Mutating a helical minibinder against a Leifsonia MarR regulator

The target was a MarR family transcriptional regulator from Leifsonia xyli subsp. xyli, possibly one domain of it. The site was mostly helical, with contributions from loops and a strand.

Target sequence: MAEKLSPEDVSAWRGFLRWSETVVAAVAADLASRSSMSVSDFEVAARLAEADGLPQGELASSLEWSASRLSHQLKRMEQRQLIMREATGHGRALTVTLTPVGRSEFVAAAHVHAESVRAHFLDRLEDADRAVIRRGAAAGSAEATPNAGPVEGV

The starting binder had 63 residues and met the target with two helices: SFEKEVELHLKVFQELLKKAEEVVENPEKFSDAEIEKLGNRIFGHAIVLVENLRELRRRARRR

This is the structural model for those sequences.
């Protein structure tokens, strides 16, 4: 018969779930109150700022969003003059770029976002805690392993 | 065009400065969070304006 989780293990698991939800909500609230960008606006803008524009399909892949979700988000951002879309090559692929307005709002939001992430998440962690989080994130990315298991703790 | 996008950006920046004037006139109508948000947006627009003006100058020199 399968063993139940100990009370301490249940508490740790629920603590992880609760705290992650709390941090995400706090960052979203800070962006909403102290910038003009939602979290979704910010994630799109950050990718566009890093790459100086992206094909729409590549942007969706980078965000791990469905094509439909991205299309709706870009329409809302375009109506607010934050991005523009231009046909590239033969007119089937759209390249998405930040406008000067969009870049200005992203710069403002990036400062809010960084302060919020520090206040609600990073400043509460010791180096060992950050290492655990980085390992967990890397394990998720390495699940499509080419044939050899990764070395733990890398 | 790039020039028209810079003109649009300037209009948005002007709107932010008008909002700052409203704070000066009636500071008790605004929360600390609203003032901080306004300041953050003004900061972001100022940085990008400098970048845009430098780019306009580069384009004018290429002619």
């Amino acid at each position: 018969m399968a063993e139940k989780l100990s009370p301490e293990d249940v508490s740790a698991w629920r603590g992880f779930l609760r705290w992650s939800e709390t941090v995400v909500a706090a960052v979203a609230a800070d962006l909403a109150s102290r910038s003009s960008m939602s979290v979704s606006d910010f994630e799109v803008a950050a990718r566009l700022a890093e790459a100086d524009g992206l094909p729409q399909g590549e942007l969706a892949s980078s965000l791990e969003w469905s094509a439909s979700r991205l299309s709706h988000q870009l329409k809302r951002m375009e109506q607010r003059q934050l991005i523009m879309r231009e046909a590239t090559g033969h007119g089937r692929a759209l390249t998405v770029t930040l406008t000067p307005v969009g870049r200005s709002e992203f710069v403002a939001a990036a400062h809010v976002h960084a302060e919020s992430v520090r206040a609600h998440f990073l400043d509460r962690l010791e180096d060992a805690d950050r290492a655990v989080i980085r390992r967990g994130a890397a394990a998720g990315s390495a699940e499509a392993t080419p044939n050899a298991g990764p070395v733990e703790g890398v | 065009s790039f020039e028209k996008e810079v003109e649009l950006h300037l209009k948005v920046f002007q709107e932010l400065l008008k909002k700052a004037e409203e704070v000066v006139e009636n500071p008790e109508k605004f929360s600390d969070a609203e003032i901080e948000k306004l300041g953050n947006r003004i900061f972001g627009h100022a940085i990008v304006l400098v970048e845009n003006l430098r780019e306009l100058r580069r384009r004018a020199r290429r002619r």

All structures and outcomes here came from computer prediction rather than experiment. Each variant was made from, and compared with, the best design so far, called the working design.

The first variant changed the binder's histidine 45 to leucine, a predicted loss. His45, on the second helix, had rested against the target's Ser104 and Glu105 and hydrogen-bonded to Glu105. With leucine, the binder could not be placed reliably. Leucine cannot make that bond, which suggested that this spot needed a polar partner.

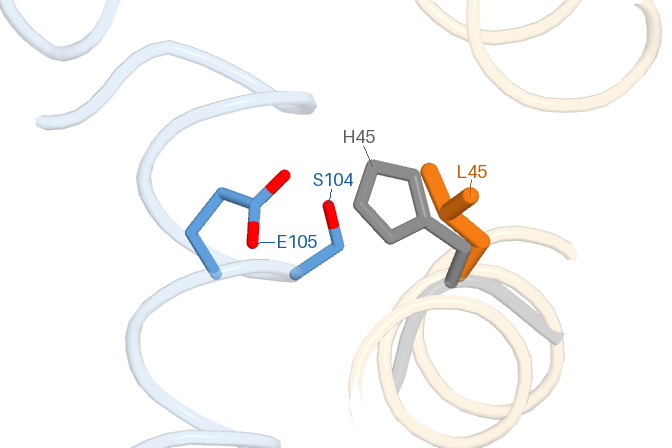
Histidine 45 to leucine, with the old side chain gray, the new one orange and the target's Ser104 and Glu105 blue. Here and below, any dashes link polar atoms that lie close in one sampled model; the text goes by what most predictions agree on, which may be fewer bonds.

Lysine 37 to serine was predicted to be harmless. On the second helix, Lys37 had touched the target's Arg34 and Ser35 and bonded to the Ser35 backbone. Serine kept only the Arg34 contact, and the binder's Asn40 also lost its bond to the Arg34 backbone. Both bonds appeared dispensable, but with no gain the mutation was dropped.

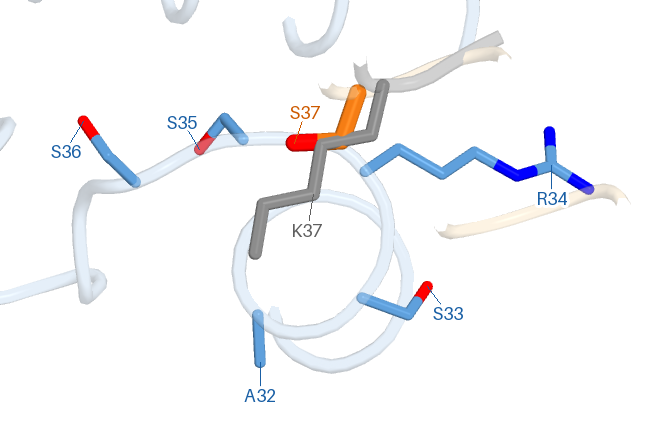
Lysine 37 to serine near target residues Ala32 to Ser36.

Asparagine 40 to aspartate left predicted binding about level. A turn further along that helix, Asn40 had bonded to the backbone of target Arg34 and leaned on Val112. Aspartate lay against His111 instead, while the binder's Glu36 lost its packing on Arg34 and its Asn52 settled onto target Pro100. These shifts may have offset each other, and asparagine stayed.

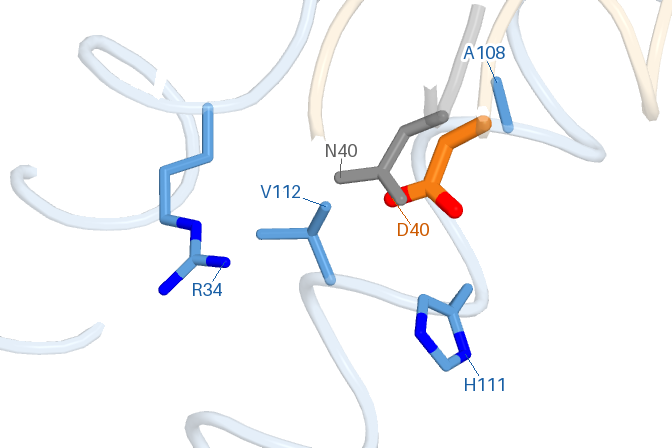
Asparagine 40 to aspartate among target Arg34, Ala108, His111 and Val112.

Arginine 41 to proline brought a large predicted loss. Arg41 had formed a salt bridge with target Glu105, and the variant had no dependable bound structure. Proline removes the charge and also disrupts helical hydrogen bonding, so either a missing bridge or a distorted second helix could have been responsible.

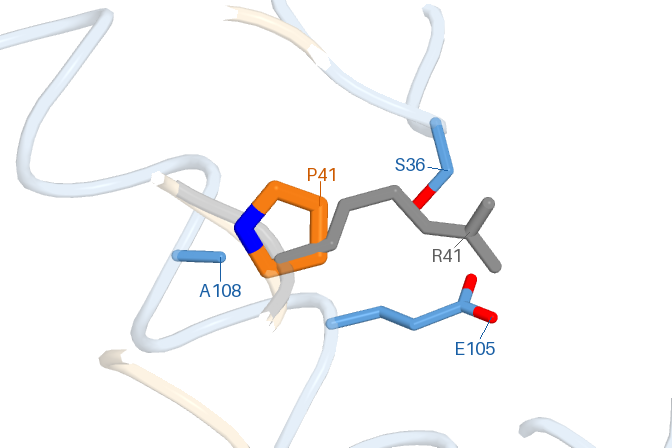
Arginine 41 to proline beside target Ser36, Glu105 and Ala108.

Alanine 33 to histidine, together with asparagine 52 to phenylalanine, came out even by the score. Both were second-helix positions at the margins of the interface. Ala33 had grazed target Ser33, and histidine grazed Arg34 as well. Asn52 had brushed target Pro100, whereas phenylalanine packed against Pro100 and Arg103. The binder's Val48 traded Arg103 for Val107, and Asn40 left Val112. The added bulk yielded no net benefit and was not kept.

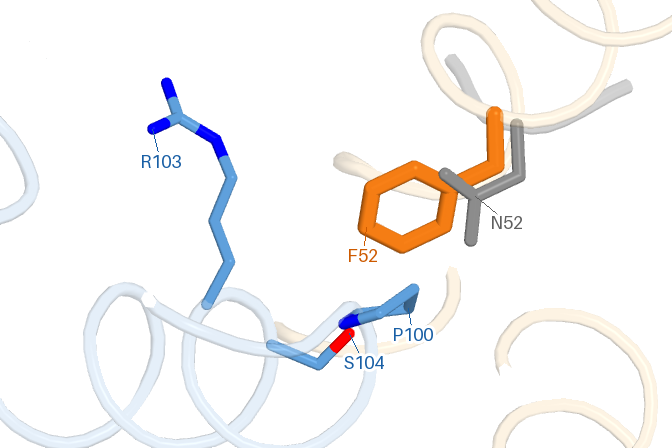
Asparagine 52 to phenylalanine near target Pro100, Arg103 and Ser104.

The pairing of histidine 9 to isoleucine with glutamate 36 to methionine was expected to hurt. His9, on the first helix, had sat against target Pro100 and Val101 and hydrogen-bonded to Ser104. Glu36, on the second, had formed a salt bridge with target Arg34 while lying near the like-charged Glu115. Both polar side chains became hydrophobic and the binder's placement became uncertain, so blame could not be assigned from this variant.

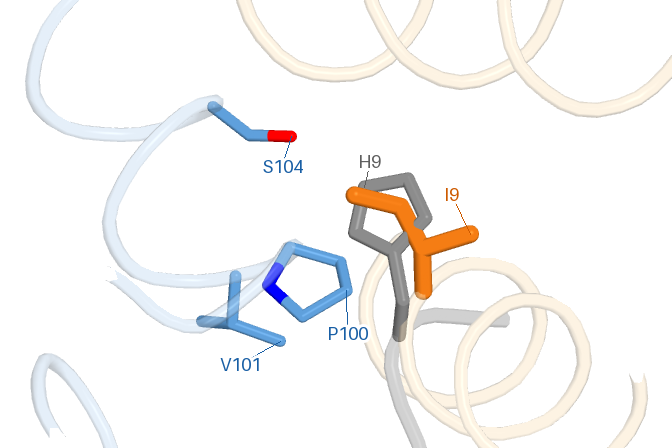
Histidine 9 to isoleucine facing target Pro100, Val101 and Ser104.

With arginine 41 to phenylalanine and valine 48 to histidine, predicted binding was much weaker. Phenylalanine could not replace the salt bridge to target Glu105, and histidine put a larger, polar ring where Val48 had fitted against target Arg103 and Ser104. No trustworthy complex emerged, and either mutation could have caused that.

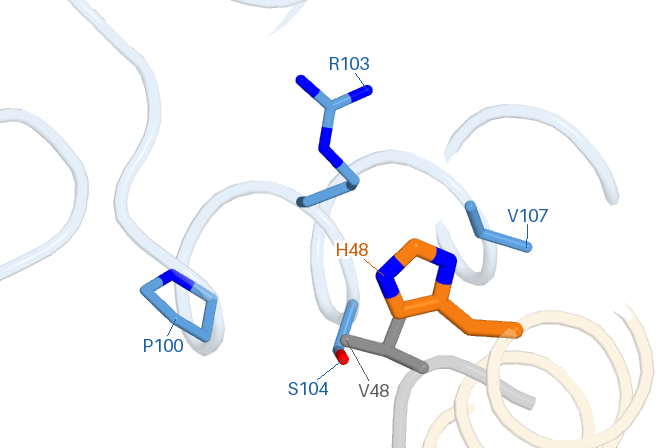
Valine 48 to histidine among target Pro100, Arg103, Ser104 and Val107.

Phenylalanine 43 to arginine, combined with alanine 60 to arginine, gave a predicted gain. Phe43, on the second helix, had simply packed against target His111. Arginine kept that contact and added a hydrogen bond, as its long chain and polar tip allow. Position 60, near the end of the helix, made no lasting target contact before or after. The new bond was a plausible explanation, though neither mutation was tested alone. Both entered the working design.

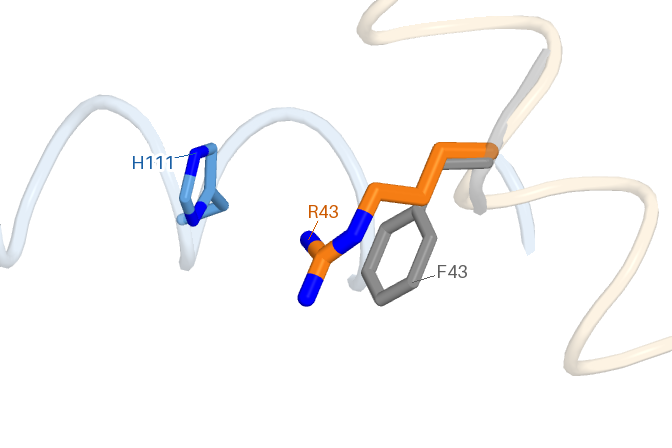
Phenylalanine 43 to arginine beside target His111.

Leucine 8 to isoleucine plus lysine 37 to leucine made no real difference by the score. On the first helix, Leu8 had packed against target Gln81, which isoleucine only skimmed. Leu37 touched target Arg34 and Ser35 just as lysine had, again suggesting that position 37 did not need a charge. Neither mutation was carried forward.

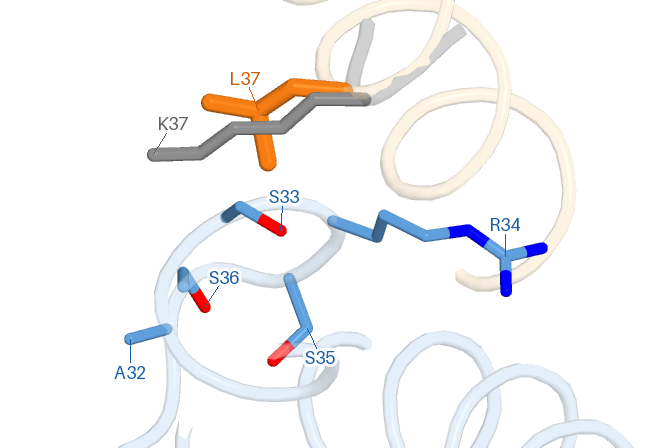
Lysine 37 to leucine alongside target residues Ala32 to Ser36.

Glutamate 5 to threonine was predicted to be harmful. Both side chains packed against target Pro100 from the first helix, and the binder's Val48 now reached Pro100 too. Farther away, however, the binder's Arg43 lost both its bond and its packing with target His111. The shorter, branched threonine may have shifted how the whole binder sat, so glutamate remained.

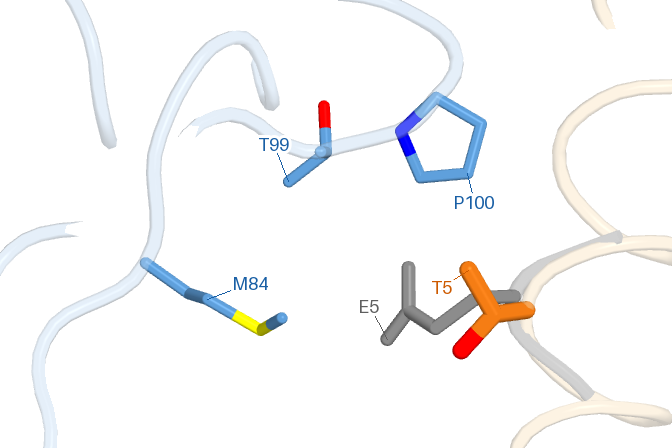
Glutamate 5 to threonine near target Met84, Thr99 and Pro100.

Histidine 9 to isoleucine, this time alone, was far inferior by the score. The histidine's contacts with target Pro100, Val101 and Ser104 gave way to an unreliable placement. Isoleucine branches right next to the backbone and may have fitted poorly there. It could also have accounted for the earlier paired loss, although the working design had since changed.

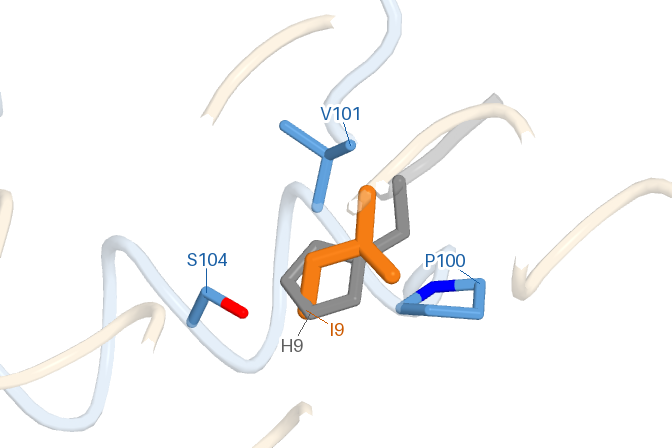
Histidine 9 to isoleucine with target Pro100, Val101 and Ser104.

Histidine 45 to arginine was expected to hurt badly. Arginine might seem a natural partner for target Glu105, yet the model found no convincing complex. Since leucine had also lost, the position probably depended on histidine's particular shape and bonding geometry against Ser104 and Glu105, beyond polarity alone.

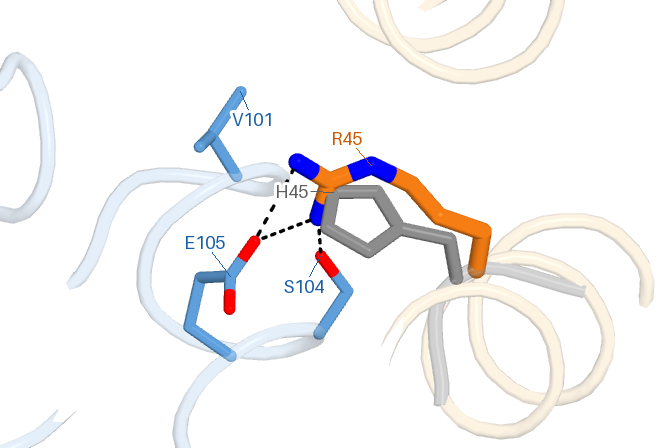
Histidine 45 to arginine near target Val101, Ser104 and Glu105.

Predicted binding held steady after glutamate 51 to methionine. Glu51, on the second helix, had formed a salt bridge with target Arg103, while methionine made no consistent contact. The bridge apparently contributed little, as is common for charge pairs exposed to water. The working design kept glutamate.

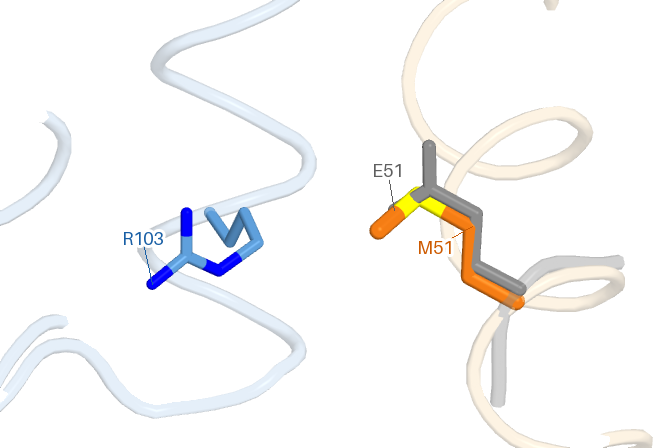
Glutamate 51 to methionine beside target Arg103.

Histidine 9 to alanine made predicted binding stronger. Alanine gave up the hydrogen bond to target Ser104 but still packed against Pro100 and Val101. A small, helix-friendly residue may have let the first helix sit more comfortably, and the result pointed to shape, rather than the missing bond, as isoleucine's problem. Ala9 joined the working design.

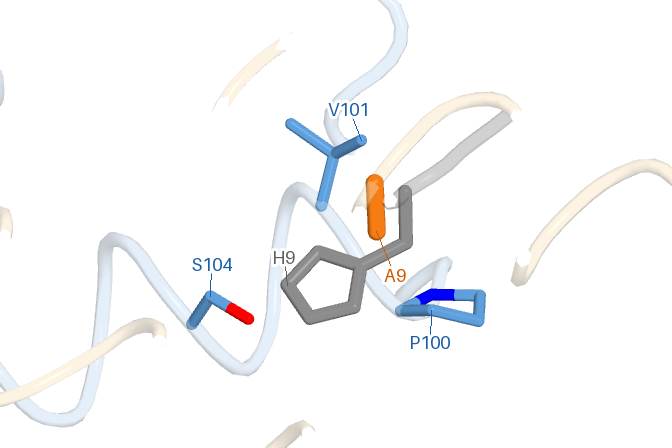
Histidine 9 to alanine opposite target Pro100, Val101 and Ser104.

For phenylalanine 2 to valine, the predicted loss was large. Phe2, at the start of the first helix, had only grazed target Pro100. Valine had no stable contact, and the binder's Ala9 lost touch with target Val101. Such small contact changes did not explain the size of the drop, though the ring may have helped position the helix.

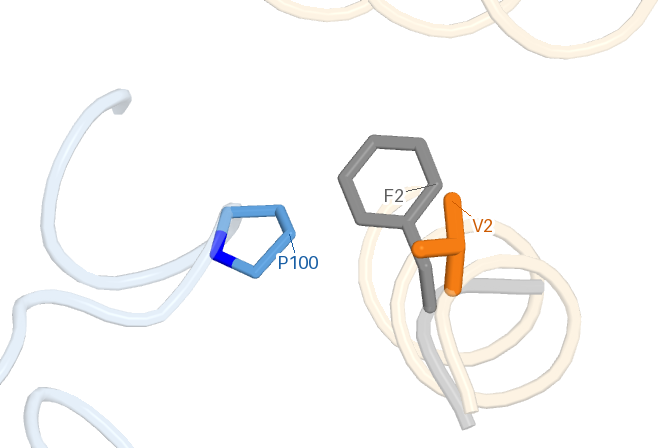
Phenylalanine 2 to valine near target Pro100.

Histidine 45 to serine with asparagine 52 to glutamine was predicted to be very harmful. The model could not settle on a bound arrangement. Serine was probably too short to reproduce histidine's packing and its bond to target Glu105, whereas Asn52 had only brushed target Pro100. The earlier losses at position 45 made serine the likelier cause, though it was not isolated.

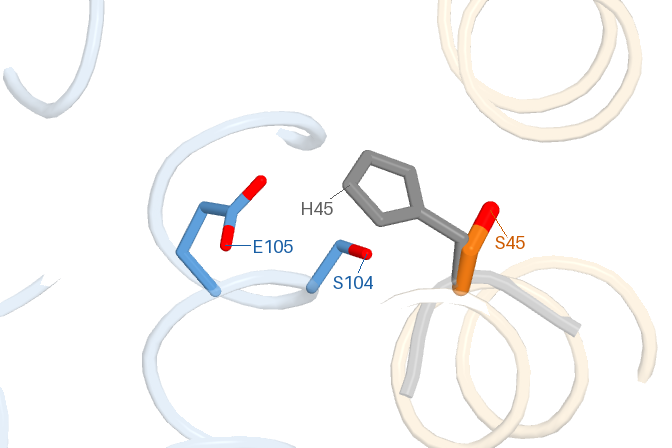
Histidine 45 to serine beside target Ser104 and Glu105.

Alanine 9 to aspartate was neutral by the score. Aspartate retained the packing on target Pro100 and Val101 and restored a hydrogen bond to Ser104. The position thus accepted a short polar side chain, but the bond offered no net advantage, and alanine stayed.

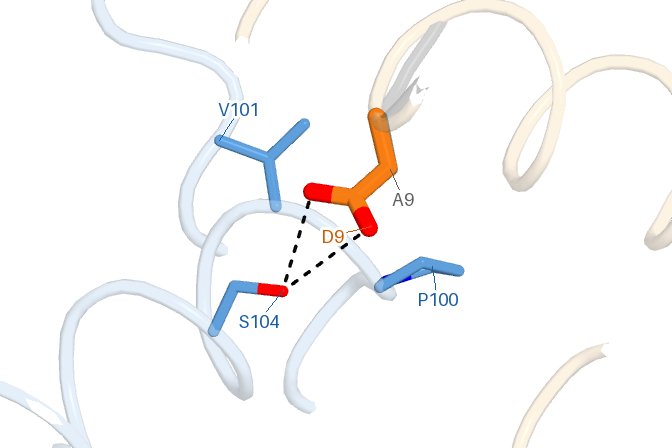
Alanine 9 to aspartate with target Pro100, Val101 and Ser104.

Asparagine 52 to leucine was expected neither to help nor to hurt. Leucine turned a glancing contact with target Pro100 into real packing, while the binder's Ala9 lost its contact with target Val101. As in the Phe52 variant, more hydrophobic contact here brought no overall gain, and the mutation was set aside.

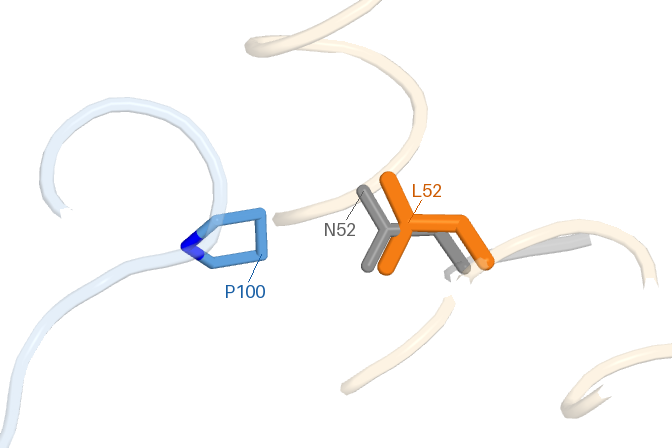
Asparagine 52 to leucine beside target Pro100.

Glutamate 36 to aspartate was predicted to be helpful. The shorter side chain lost the salt bridge and packing with target Arg34, now only grazing it, but it also no longer sat close to the negative target Glu115. Relief of that repulsion may have outweighed the lost bridge. Asp36 was carried forward.

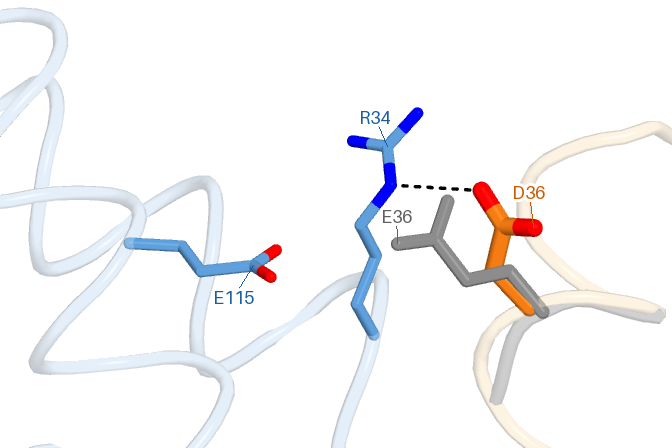
Glutamate 36 to aspartate near target Arg34 and Glu115.

That variant was the best overall. With Ala9, Asp36, Arg43 and Arg60, it was far superior to the start by the score, and its interface was predicted with confidence.

Final sequence: SFEKEVELALKVFQELLKKAEEVVENPEKFSDAEIDKLGNRIRGHAIVLVENLRELRRRRRRR

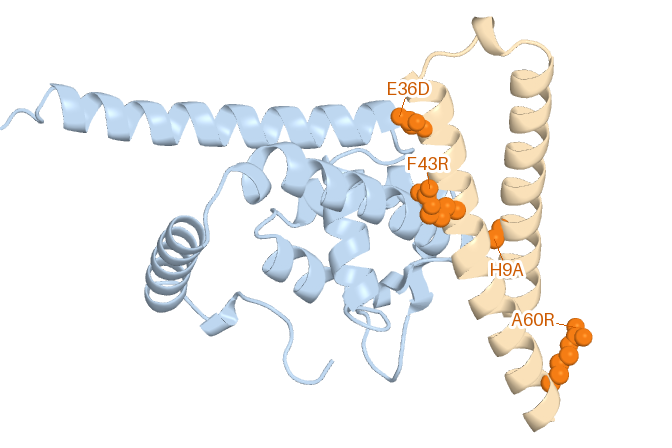
The final complex, with the target pale blue, the binder pale orange and the mutated side chains as orange spheres.

For this target, the predictions favored a polar center on the binder's second helix, with His45 and Arg41 both engaging target Glu105. Every variant that replaced either one lost. Beside them, Val48 packed against target Arg103, Ser104 and Val107, and Asn40 met Arg34 and Val112. Arg43 supplied a hydrogen bond to target His111, although its benefit was only seen together with Arg60.

On the first helix, the predictions favored a short side chain at position 9, alanine or aspartate, with Leu8 and Val12 also covering target Val101. They favored keeping Glu5 against target Met84 and Pro100, and keeping Phe2 despite its slight contact. Positions 37, 51 and 52 tolerated substitutions without predicted gain. The things to avoid were proline at position 41, the longer glutamate at position 36 near target Glu115, and side chains branched next to the backbone at positions 2, 5 and 9.